The target is a hydrolase from Bacteroidales.

Target sequence: MKIAVDFDGTIVEHAYPAIGKEIPFAVATLKRLQEDRHKLILWSVREGELLEEAVQWCKERGLEFYAVNRDYPEEEAEKNNHFSRKLKADLFIDDRNIGGLPDWGSIYEMVTHKLTFEDIYSGQDDDYQTSRHGNHHRSHHKKGFFARFK

Starting minibinder: QSLFEIIEELFEELAETLIYLSPILEDIEDSDGASSSERSFLKILRSAIEDDYFAMLRRRREFRRRQ

Modelled complex:
Amino acid sequence: MKIAVDFDGTIVEHAYPAIGKEIPFAVATLKRLQEDRHKLILWSVREGELLEEAVQWCKERGLEFYAVNRDYPEEEAEKNNHFSRKLKADLFIDDRNIGGLPDWGSIYEMVTHKLTFEDIYSGQDDDYQTSRHGNHHRSHHKKGFFARFK
Amino acid sequence: QSLFEIIEELFEELAETLIYLSPILEDIEDSDGASSSERSFLKILRSAIEDDYFAMLRRRREFRRRQ
Repeated sequence: MKIAVDFDGTIVEHAYPAIGKEIPFAVATLKRLQEDRHKLILWSVREGELLEEAVQWCKERGLEFYAVNRDYPEEEAEKNNHFSRKLKADLFIDDRNIGGLPDWGSIYEMVTHKLTFEDIYSGQDDDYQTSRHGNHHRSHHKKGFFARFK
Repeated sequence: QSLFEIIEELFEELAETLIYLSPILEDIEDSDGASSSERSFLKILRSAIEDDYFAMLRRRREFRRRQ
């Protein structure tokens, strides 16, 4: 798959224009997804030097993207007859997705085993028929496993 | 509480612990007080914790599937 991944609030905590602390297991998960042959696209509101800083921050940790703010490495906005600001990615990982950002372990399981938010947060409902998961954009504040122990 | 529920709770506690430890180790690695040998050891430890985290996720999934 092509996976578009945001930076601020997704790989690192929000601290723009500075780079925040890494969100636990973000880089490790993304590197494992690349080992599984997924193509990662960094999709960030950062521009210029701030974007280069984010790319370098990831590279220093062994994470290099297939493309940055574009559909493929060679894409040039001015040379593309059908330029669109929205990426042609199969999946978008962003803390601003309507469901929010799950922990990176849950993200890994969702991508690798094709699970939904319902599968991760409902617990005992993992054997649902997949037809019920088609357009599941739950913003429901359902508590996950961690919340059960509080 | 059933044995299944107890084991599920233990998996969740382990996951929380590993998530909690990761940023602490990163802070210690980045501190000015850590020696070169201490930084090297902490990187090895953090890498091991990462491997354990993903192994735990897989075992938890396998356990759930057997129920």

All structures and binding effects here are computed estimates that experiments would need to confirm.

The first candidate swaps Ala15Pro, Asp51Ser and Leu57Phe into the starting binder, our initial template. Ala15 has no steady contact, Asp51 salt-bridges to target Arg32, and Leu57 rests on target Gly105. The resulting complex is predicted to be much looser than the template's. No reliable pose emerges, and a proline within a helix, a lost charge pair and extra bulk are all plausible causes.

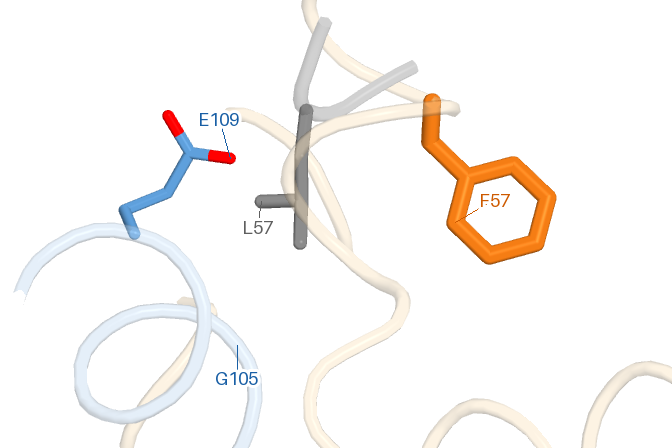
Leu57Phe overlaid on the template's pose near target Gly105 and Glu109, with the old side chain gray, the new one orange and target residues blue. The close-ups each come from a single predicted structure, whose polar contacts are dashed; the text counts only contacts that most of the models share.

Next come Glu12Trp and Phe54Asp. Glu12 only grazes target Phe145 and Phe146, while Phe54 nestles among target Ala28, Thr29, Arg32 and Tyr108. As a result of these swaps, much predicted affinity is lost. The binder's placement becomes uncertain, perhaps because a small, charged aspartate cannot cover the surface the ring did.

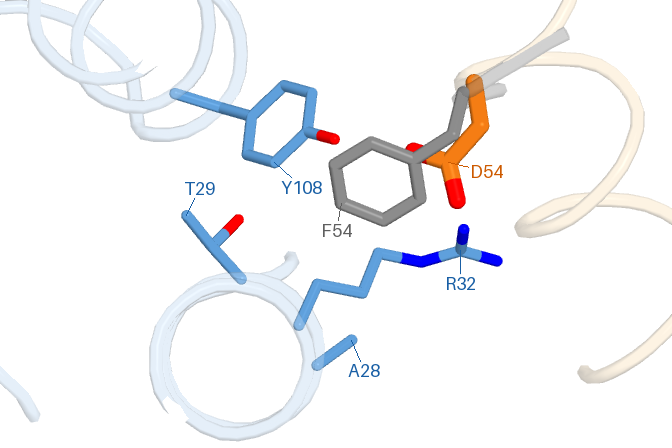
Phe54Asp overlaid on the template's pose, with target Ala28, Thr29, Arg32 and Tyr108.

Another candidate pairs Ser22Tyr with Arg61Tyr. Ser22 touches target Phe25, and Arg61 lies against target His113 while salt-bridging to Glu109. Against the target, this variant shows a predicted gain in affinity and becomes the template. In a shifted pose, Tyr22 covers target Pro24 and Phe25, Tyr61 keeps the His113 contact, and binder Arg60 takes over the bridge to Glu109. The likely benefit is more buried surface without giving up that charge pair.

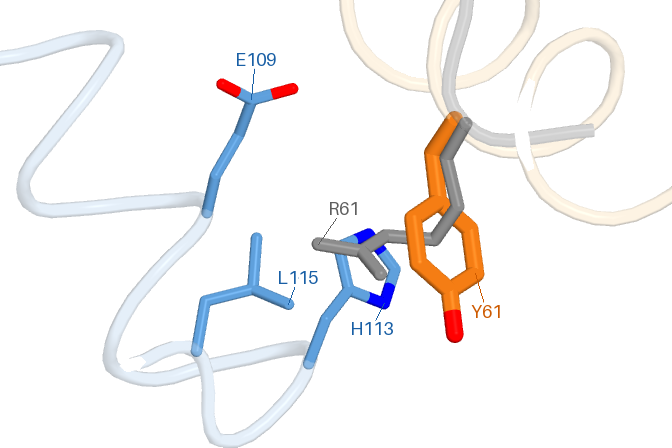
Arg61Tyr beside target Glu109, His113 and Leu115.

Now take Ile19Gln, Pro23Glu and Tyr53Leu. Ile19 contacts target Pro24, Phe25 and Asp103, and Pro23 touches target Pro24 and makes a backbone hydrogen bond to Lys21. Tyr53 meets target Phe25 and Gly105, hydrogen-bonding to Asp103 and the Gly105 backbone. Under these swaps, predicted affinity goes down sharply. No dependable pose is found, possibly because nonpolar contact and the tyrosine's hydrogen bonds go at once.

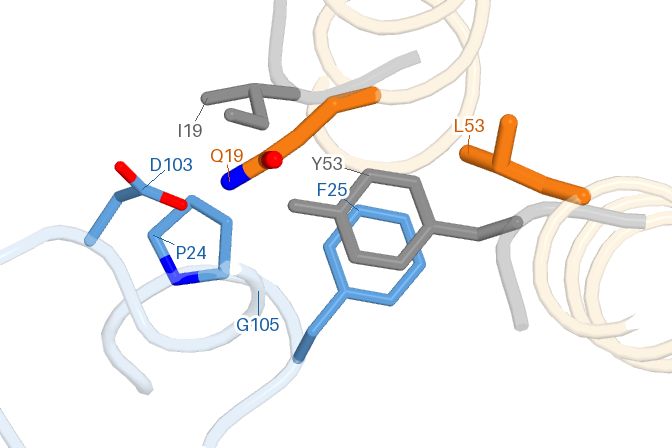
Ile19Gln and Tyr53Leu overlaid on the template's pose, with target Pro24, Phe25, Asp103 and Gly105.

The next changes are Glu8Ile, at a position with no steady contact, and Tyr53Phe, which removes the hydroxyl facing target Asp103 and Gly105. The predicted outcome for binding is a decline. The pose changes, and Phe53 still meets Phe25 and Gly105 but makes no hydrogen bonds. Since Ile8 stays off the target, the missing hydroxyl is the likelier cause.

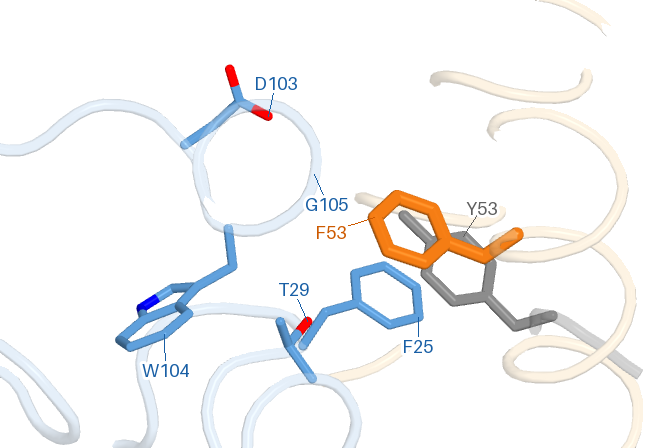
Tyr53Phe among target Phe25, Asp103 and Gly105.

Ile19Tyr and Tyr61Gln alter the residues lying against target Pro24, Phe25 and Asp103, and against target His113, respectively. This complex is predicted to be far looser than the template's. The binder finds no convincing position. Tyrosine may be too bulky at 19, or glutamine may cover the histidine poorly.

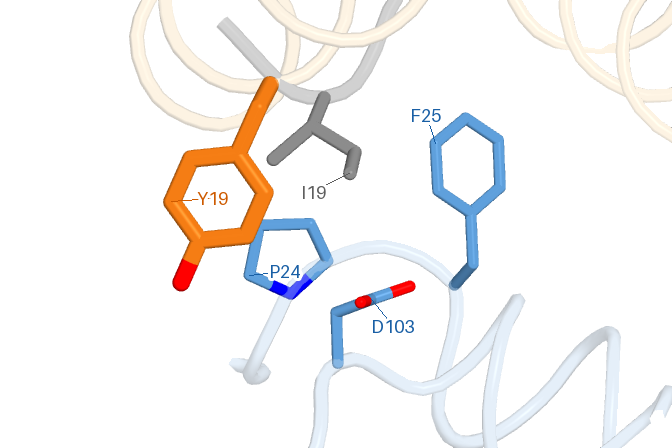
Ile19Tyr overlaid on the template's pose near target Pro24, Phe25 and Asp103.

Consider Glu12Lys, Glu50Ala and Phe54Tyr. Glu12 has no steady partner, Glu50 leans on target Phe25 and Ala28, and Phe54 fills the site beside target Thr29. With these swaps, predicted affinity is lost. Tyr54 keeps the ring's contacts and adds hydrogen bonds to Thr29, and Lys12 pairs with target Asp127. However, Ala50 hardly reaches Phe25, binder Tyr22 leaves target Pro24, and binder Glu16 sits close to the like-charged Asp127. The new polar bonds apparently fail to offset those costs.

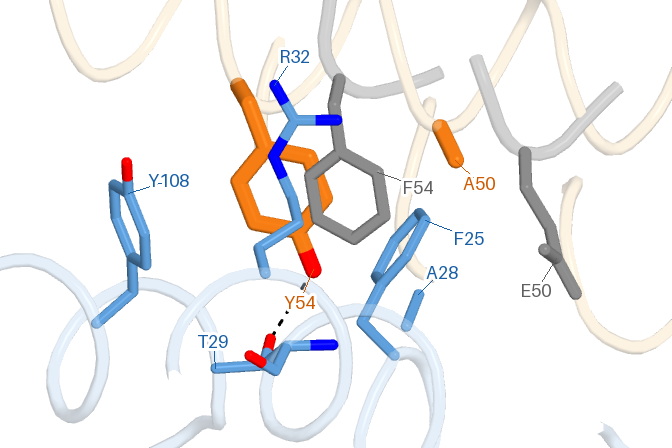
Phe54Tyr and Glu50Ala with target Phe25, Ala28, Thr29, Arg32 and Tyr108.

The following candidate carries Phe4Leu, Leu18Val and Phe54Lys. Phe4 makes no steady contact, Leu18 touches target Phe25, and Phe54 lies against target Arg32 and its neighbors. This variant gives a large predicted loss in affinity. Its pose is unresolved, and replacing a ring with a positive charge beside an arginine is one likely reason.

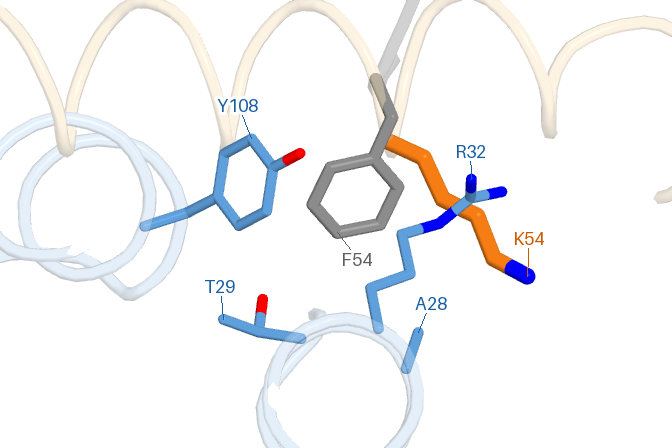
Phe54Lys overlaid on the template's pose among target Ala28, Thr29, Arg32 and Tyr108.

Glu8Leu and Arg60Tyr replace a residue without steady contact and the salt-bridge partner of target Glu109. Under this pair, predicted affinity drops steeply. No trustworthy pose remains, which may reflect tyrosine's inability to balance the glutamate's charge.

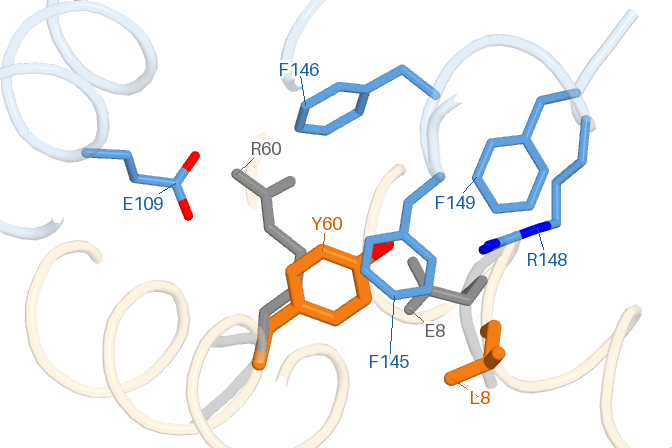
Arg60Tyr and Glu8Leu overlaid on the template's pose, with target Glu109, Phe145 and Phe146.

Then come Glu9Pro, Leu18Lys and Phe54His. Glu9 has no steady contact, Leu18 meets target Phe25, and Phe54 occupies the site lined by target Ala28 and Tyr108. The computed outcome for binding is a large decline. The binder cannot be placed reliably. Proline may disrupt the first helix, and both other swaps make hydrophobic contact positions more polar.

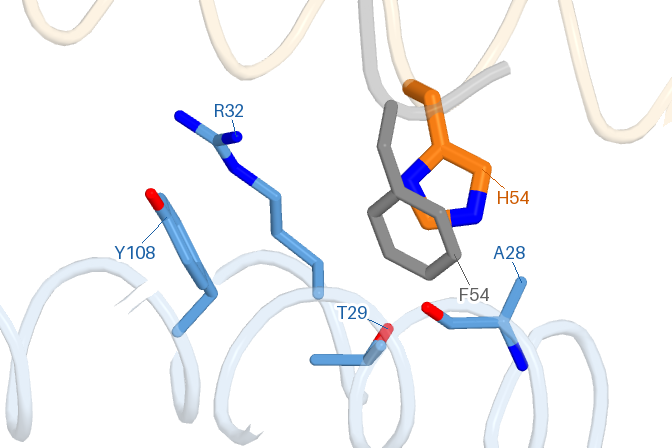
Phe54His with target Ala28, Thr29, Arg32 and Tyr108.

In the candidate with Leu57Val and Arg60Glu, the original leucine touches target Gly105 and Glu109, and the arginine pairs with that same glutamate. The complex is predicted to be much looser than the template's. No clear pose forms, plausibly because valine has less reach and the charge reversal turns attraction into repulsion.

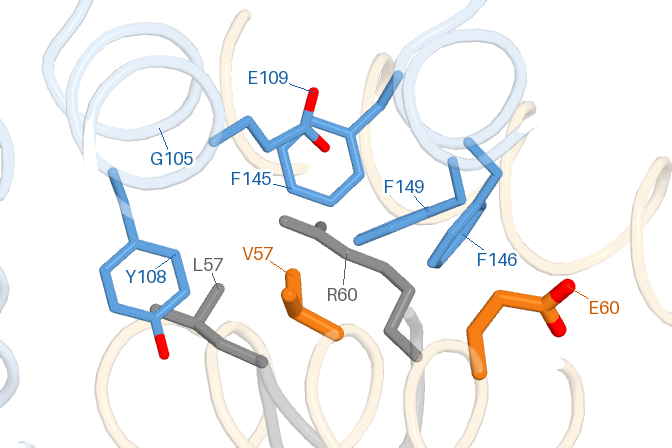
Leu57Val and Arg60Glu near target Gly105, Tyr108 and Glu109.

Thr17Ser, Leu25Ile and Arg65Glu all change binder residues with no steady target contact. As a result of these swaps, predicted affinity is gained, and this becomes the template. The new side chains also stay off the target. The pose shifts, bringing binder Glu8 against target Phe146 and letting binder Glu26 hydrogen-bond to the backbone of target Glu22. The contacts do not explain which swap helps.

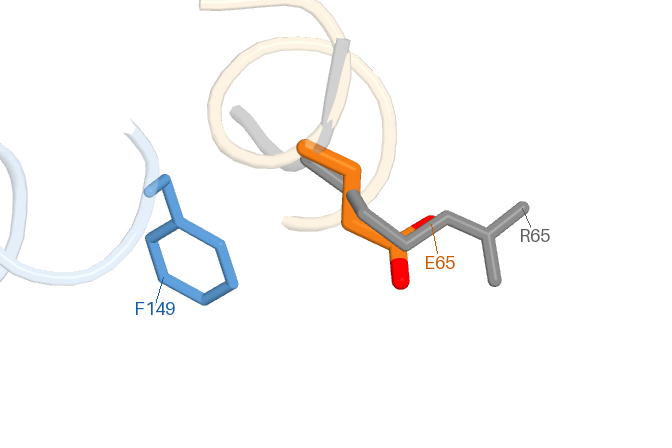
Arg65Glu shown with target Phe149.

Next are Phe4Trp, Arg60Asn and Glu65Thr. Phe4 now touches target Phe146, Arg60 bridges to target Glu109, and Glu65 has no steady partner. For this variant, the prediction is a large loss in affinity. None of the new residues holds a contact, and the shifted pose separates binder Leu18 from target Phe25. Losing the salt bridge probably contributes.

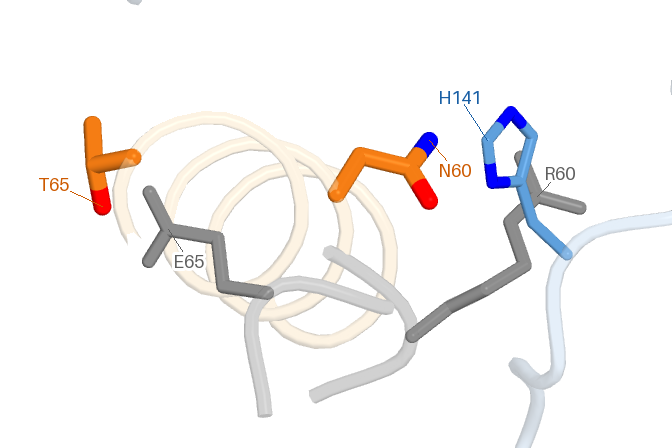
Arg60Asn and Glu65Thr, with the template laid onto the new pose and target His141 drawn.

Leu57Asp, Tyr61Glu and Arg64Trp change the residues touching target Gly105, His113 and Phe145, respectively. Under these swaps, predicted affinity falls a long way. There is no credible pose, perhaps because two acids replace good packing residues near target Glu109.

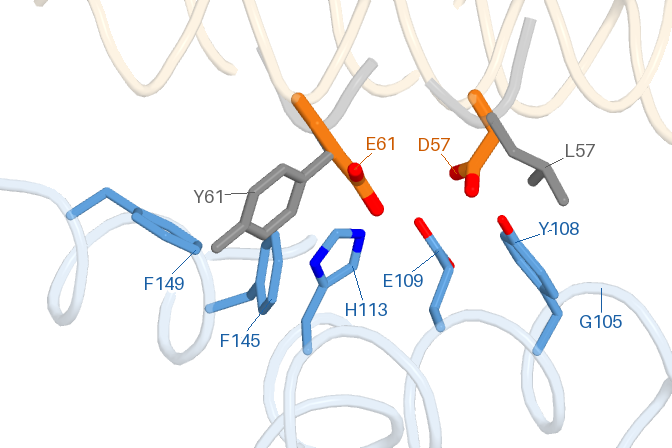
Tyr61Glu and Leu57Asp overlaid on the template's pose near target Gly105, Glu109 and His113.

Another pair is Glu12Ser and Tyr61Phe. Glu12 has no steady contact, and Tyr61 rests against target His113. The predicted outcome for binding is a steep decline. Phe61 keeps His113 and adds target Leu115, but the pose shifts, and binder Glu8, Leu18 and Ile19 lose target Phe146, Phe25 and Pro24, respectively. The local contacts do not explain so large an effect, and either swap could be responsible.

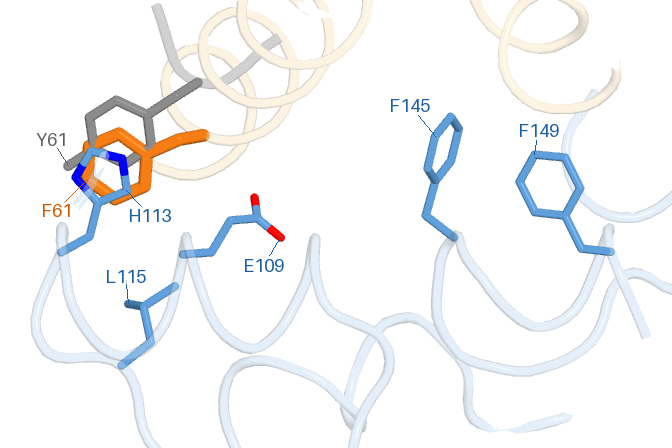
Tyr61Phe beside target Glu109, His113 and Leu115.

Now try Glu16Ser, Pro23Arg and Glu26Leu. Glu16 lacks a steady contact, and Pro23 just brushes target Lys21 and Pro24. Glu26 touches Lys21 and hydrogen-bonds to the backbone of target Glu22, close to that residue's negative charge. This complex is predicted to be tighter, and the candidate becomes the template. With a shift in pose, Arg23 salt-bridges to target Glu13 and lies along Pro24, Leu26 rests against Glu22, and Ser16 stays clear. Adding a charge pair while removing a repulsion probably suits this acidic loop region.

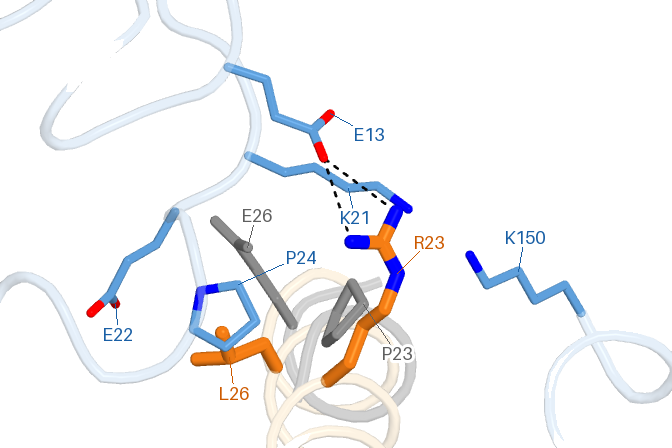
Pro23Arg and Glu26Leu with target Glu13, Lys21, Glu22 and Pro24.

Ile19Arg comes with Tyr53Leu. Ile19 covers target Pro24 and Phe25, while Tyr53 contacts target Phe25 and hydrogen-bonds to the Gly105 backbone. With these swaps, predicted affinity is lost. Arg19 keeps the isoleucine's contacts and adds a salt bridge to target Asp103, but Leu53 retains only Phe25. As with phenylalanine at 53, the missing hydrogen bond is a likely cost.

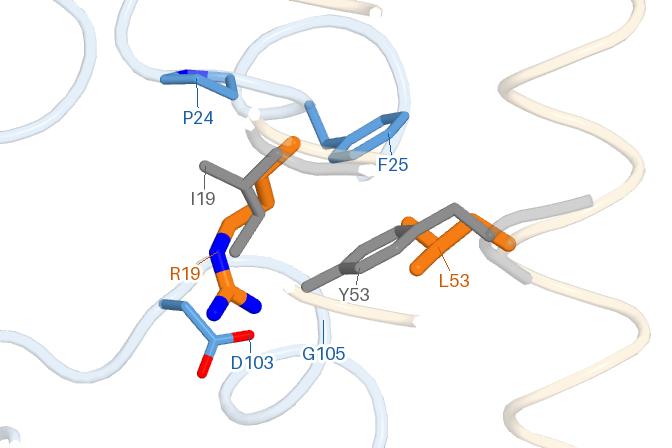
Ile19Arg and Tyr53Leu with target Pro24, Phe25, Asp103 and Gly105.

Phe41Thr and Ile49Val replace a residue with no steady contact and one touching target Phe25. This variant shows essentially no change in predicted affinity, so the template stays. Val49 still reaches Phe25 in a shifted pose, suggesting that a smaller branched side chain is enough here.

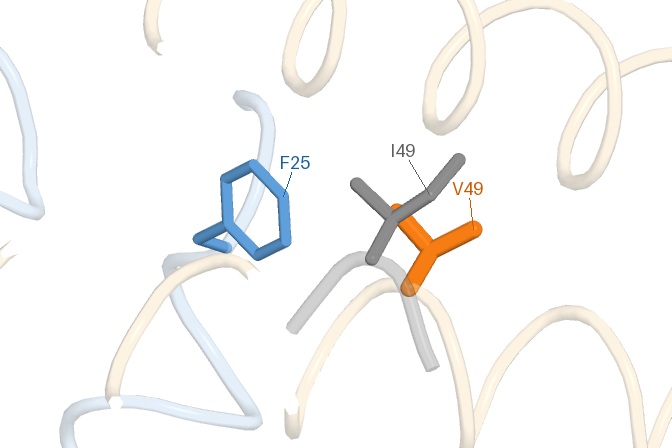
Ile49Val next to target Phe25.

Consider Glu13Leu, Arg60Glu and Tyr61Pro. Binder Glu13 has no steady contact, Arg60 pairs with target Glu109, and Tyr61 lies on target His113. Under these swaps, predicted affinity goes down heavily. Pro61 still touches His113, and Glu60 meets target Phe145 and Phe149 but sits near Glu109. That repulsion and a proline in the helix probably outweigh the added contacts.

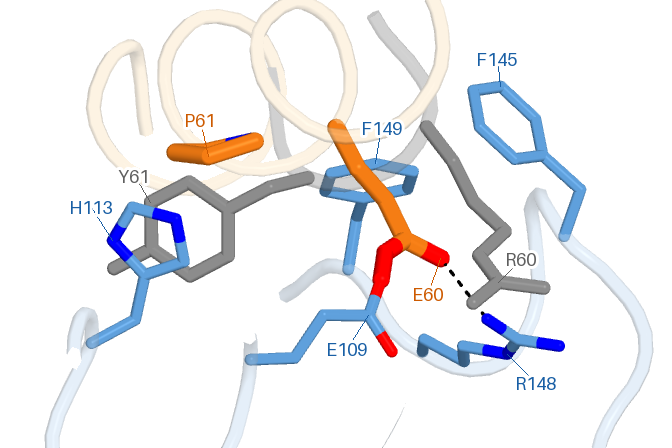
Arg60Glu and Tyr61Pro with target Glu109, His113, Phe145 and Phe149.

The best design overall carries Glu16Ser, Thr17Ser, Ser22Tyr, Pro23Arg, Leu25Ile, Glu26Leu, Arg61Tyr and Arg65Glu. It is predicted to bind far better than the start, with a confidently modelled interface.

Final sequence: QSLFEIIEELFEELASSLIYLYRIILDIEDSDGASSSERSFLKILRSAIEDDYFAMLRRRYEFRERQ

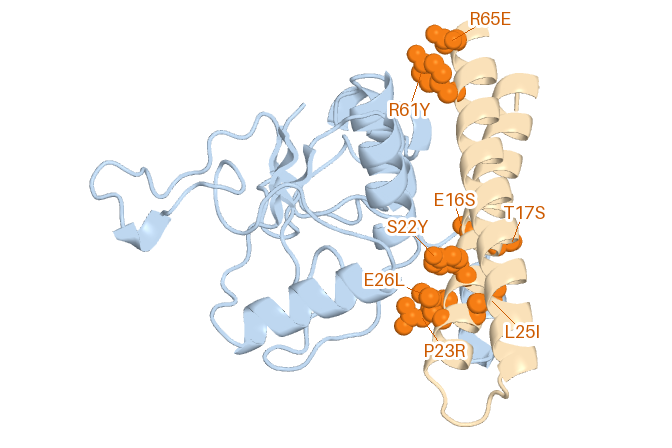
The final complex, with the target pale blue, the binder pale orange and the changed side chains as orange spheres.

Since the swaps come in groups, their individual roles remain inferences. The predictions favor covering target Pro24 and Phe25 with binder Ile19 and Tyr22, with isoleucine or valine at 49 and Glu50 also against Phe25. They favor binder Tyr53 with its hydroxyl at the target's Gly105 backbone, Phe54 among target Ala28, Thr29, Arg32 and Tyr108, Leu57 over target Gly105, and Tyr61 against target His113.

Around this core, they favor complementary charges: binder Arg23 with target Glu13, Asp27 with Lys21, Asp51 with Arg32, and Arg60 with Glu109, plus a neutral residue at 26 beside target Glu22. They disfavor charged or strongly polar replacements at 54, acids near target Glu109, new prolines within the helices, and trading established packing for an extra polar bond.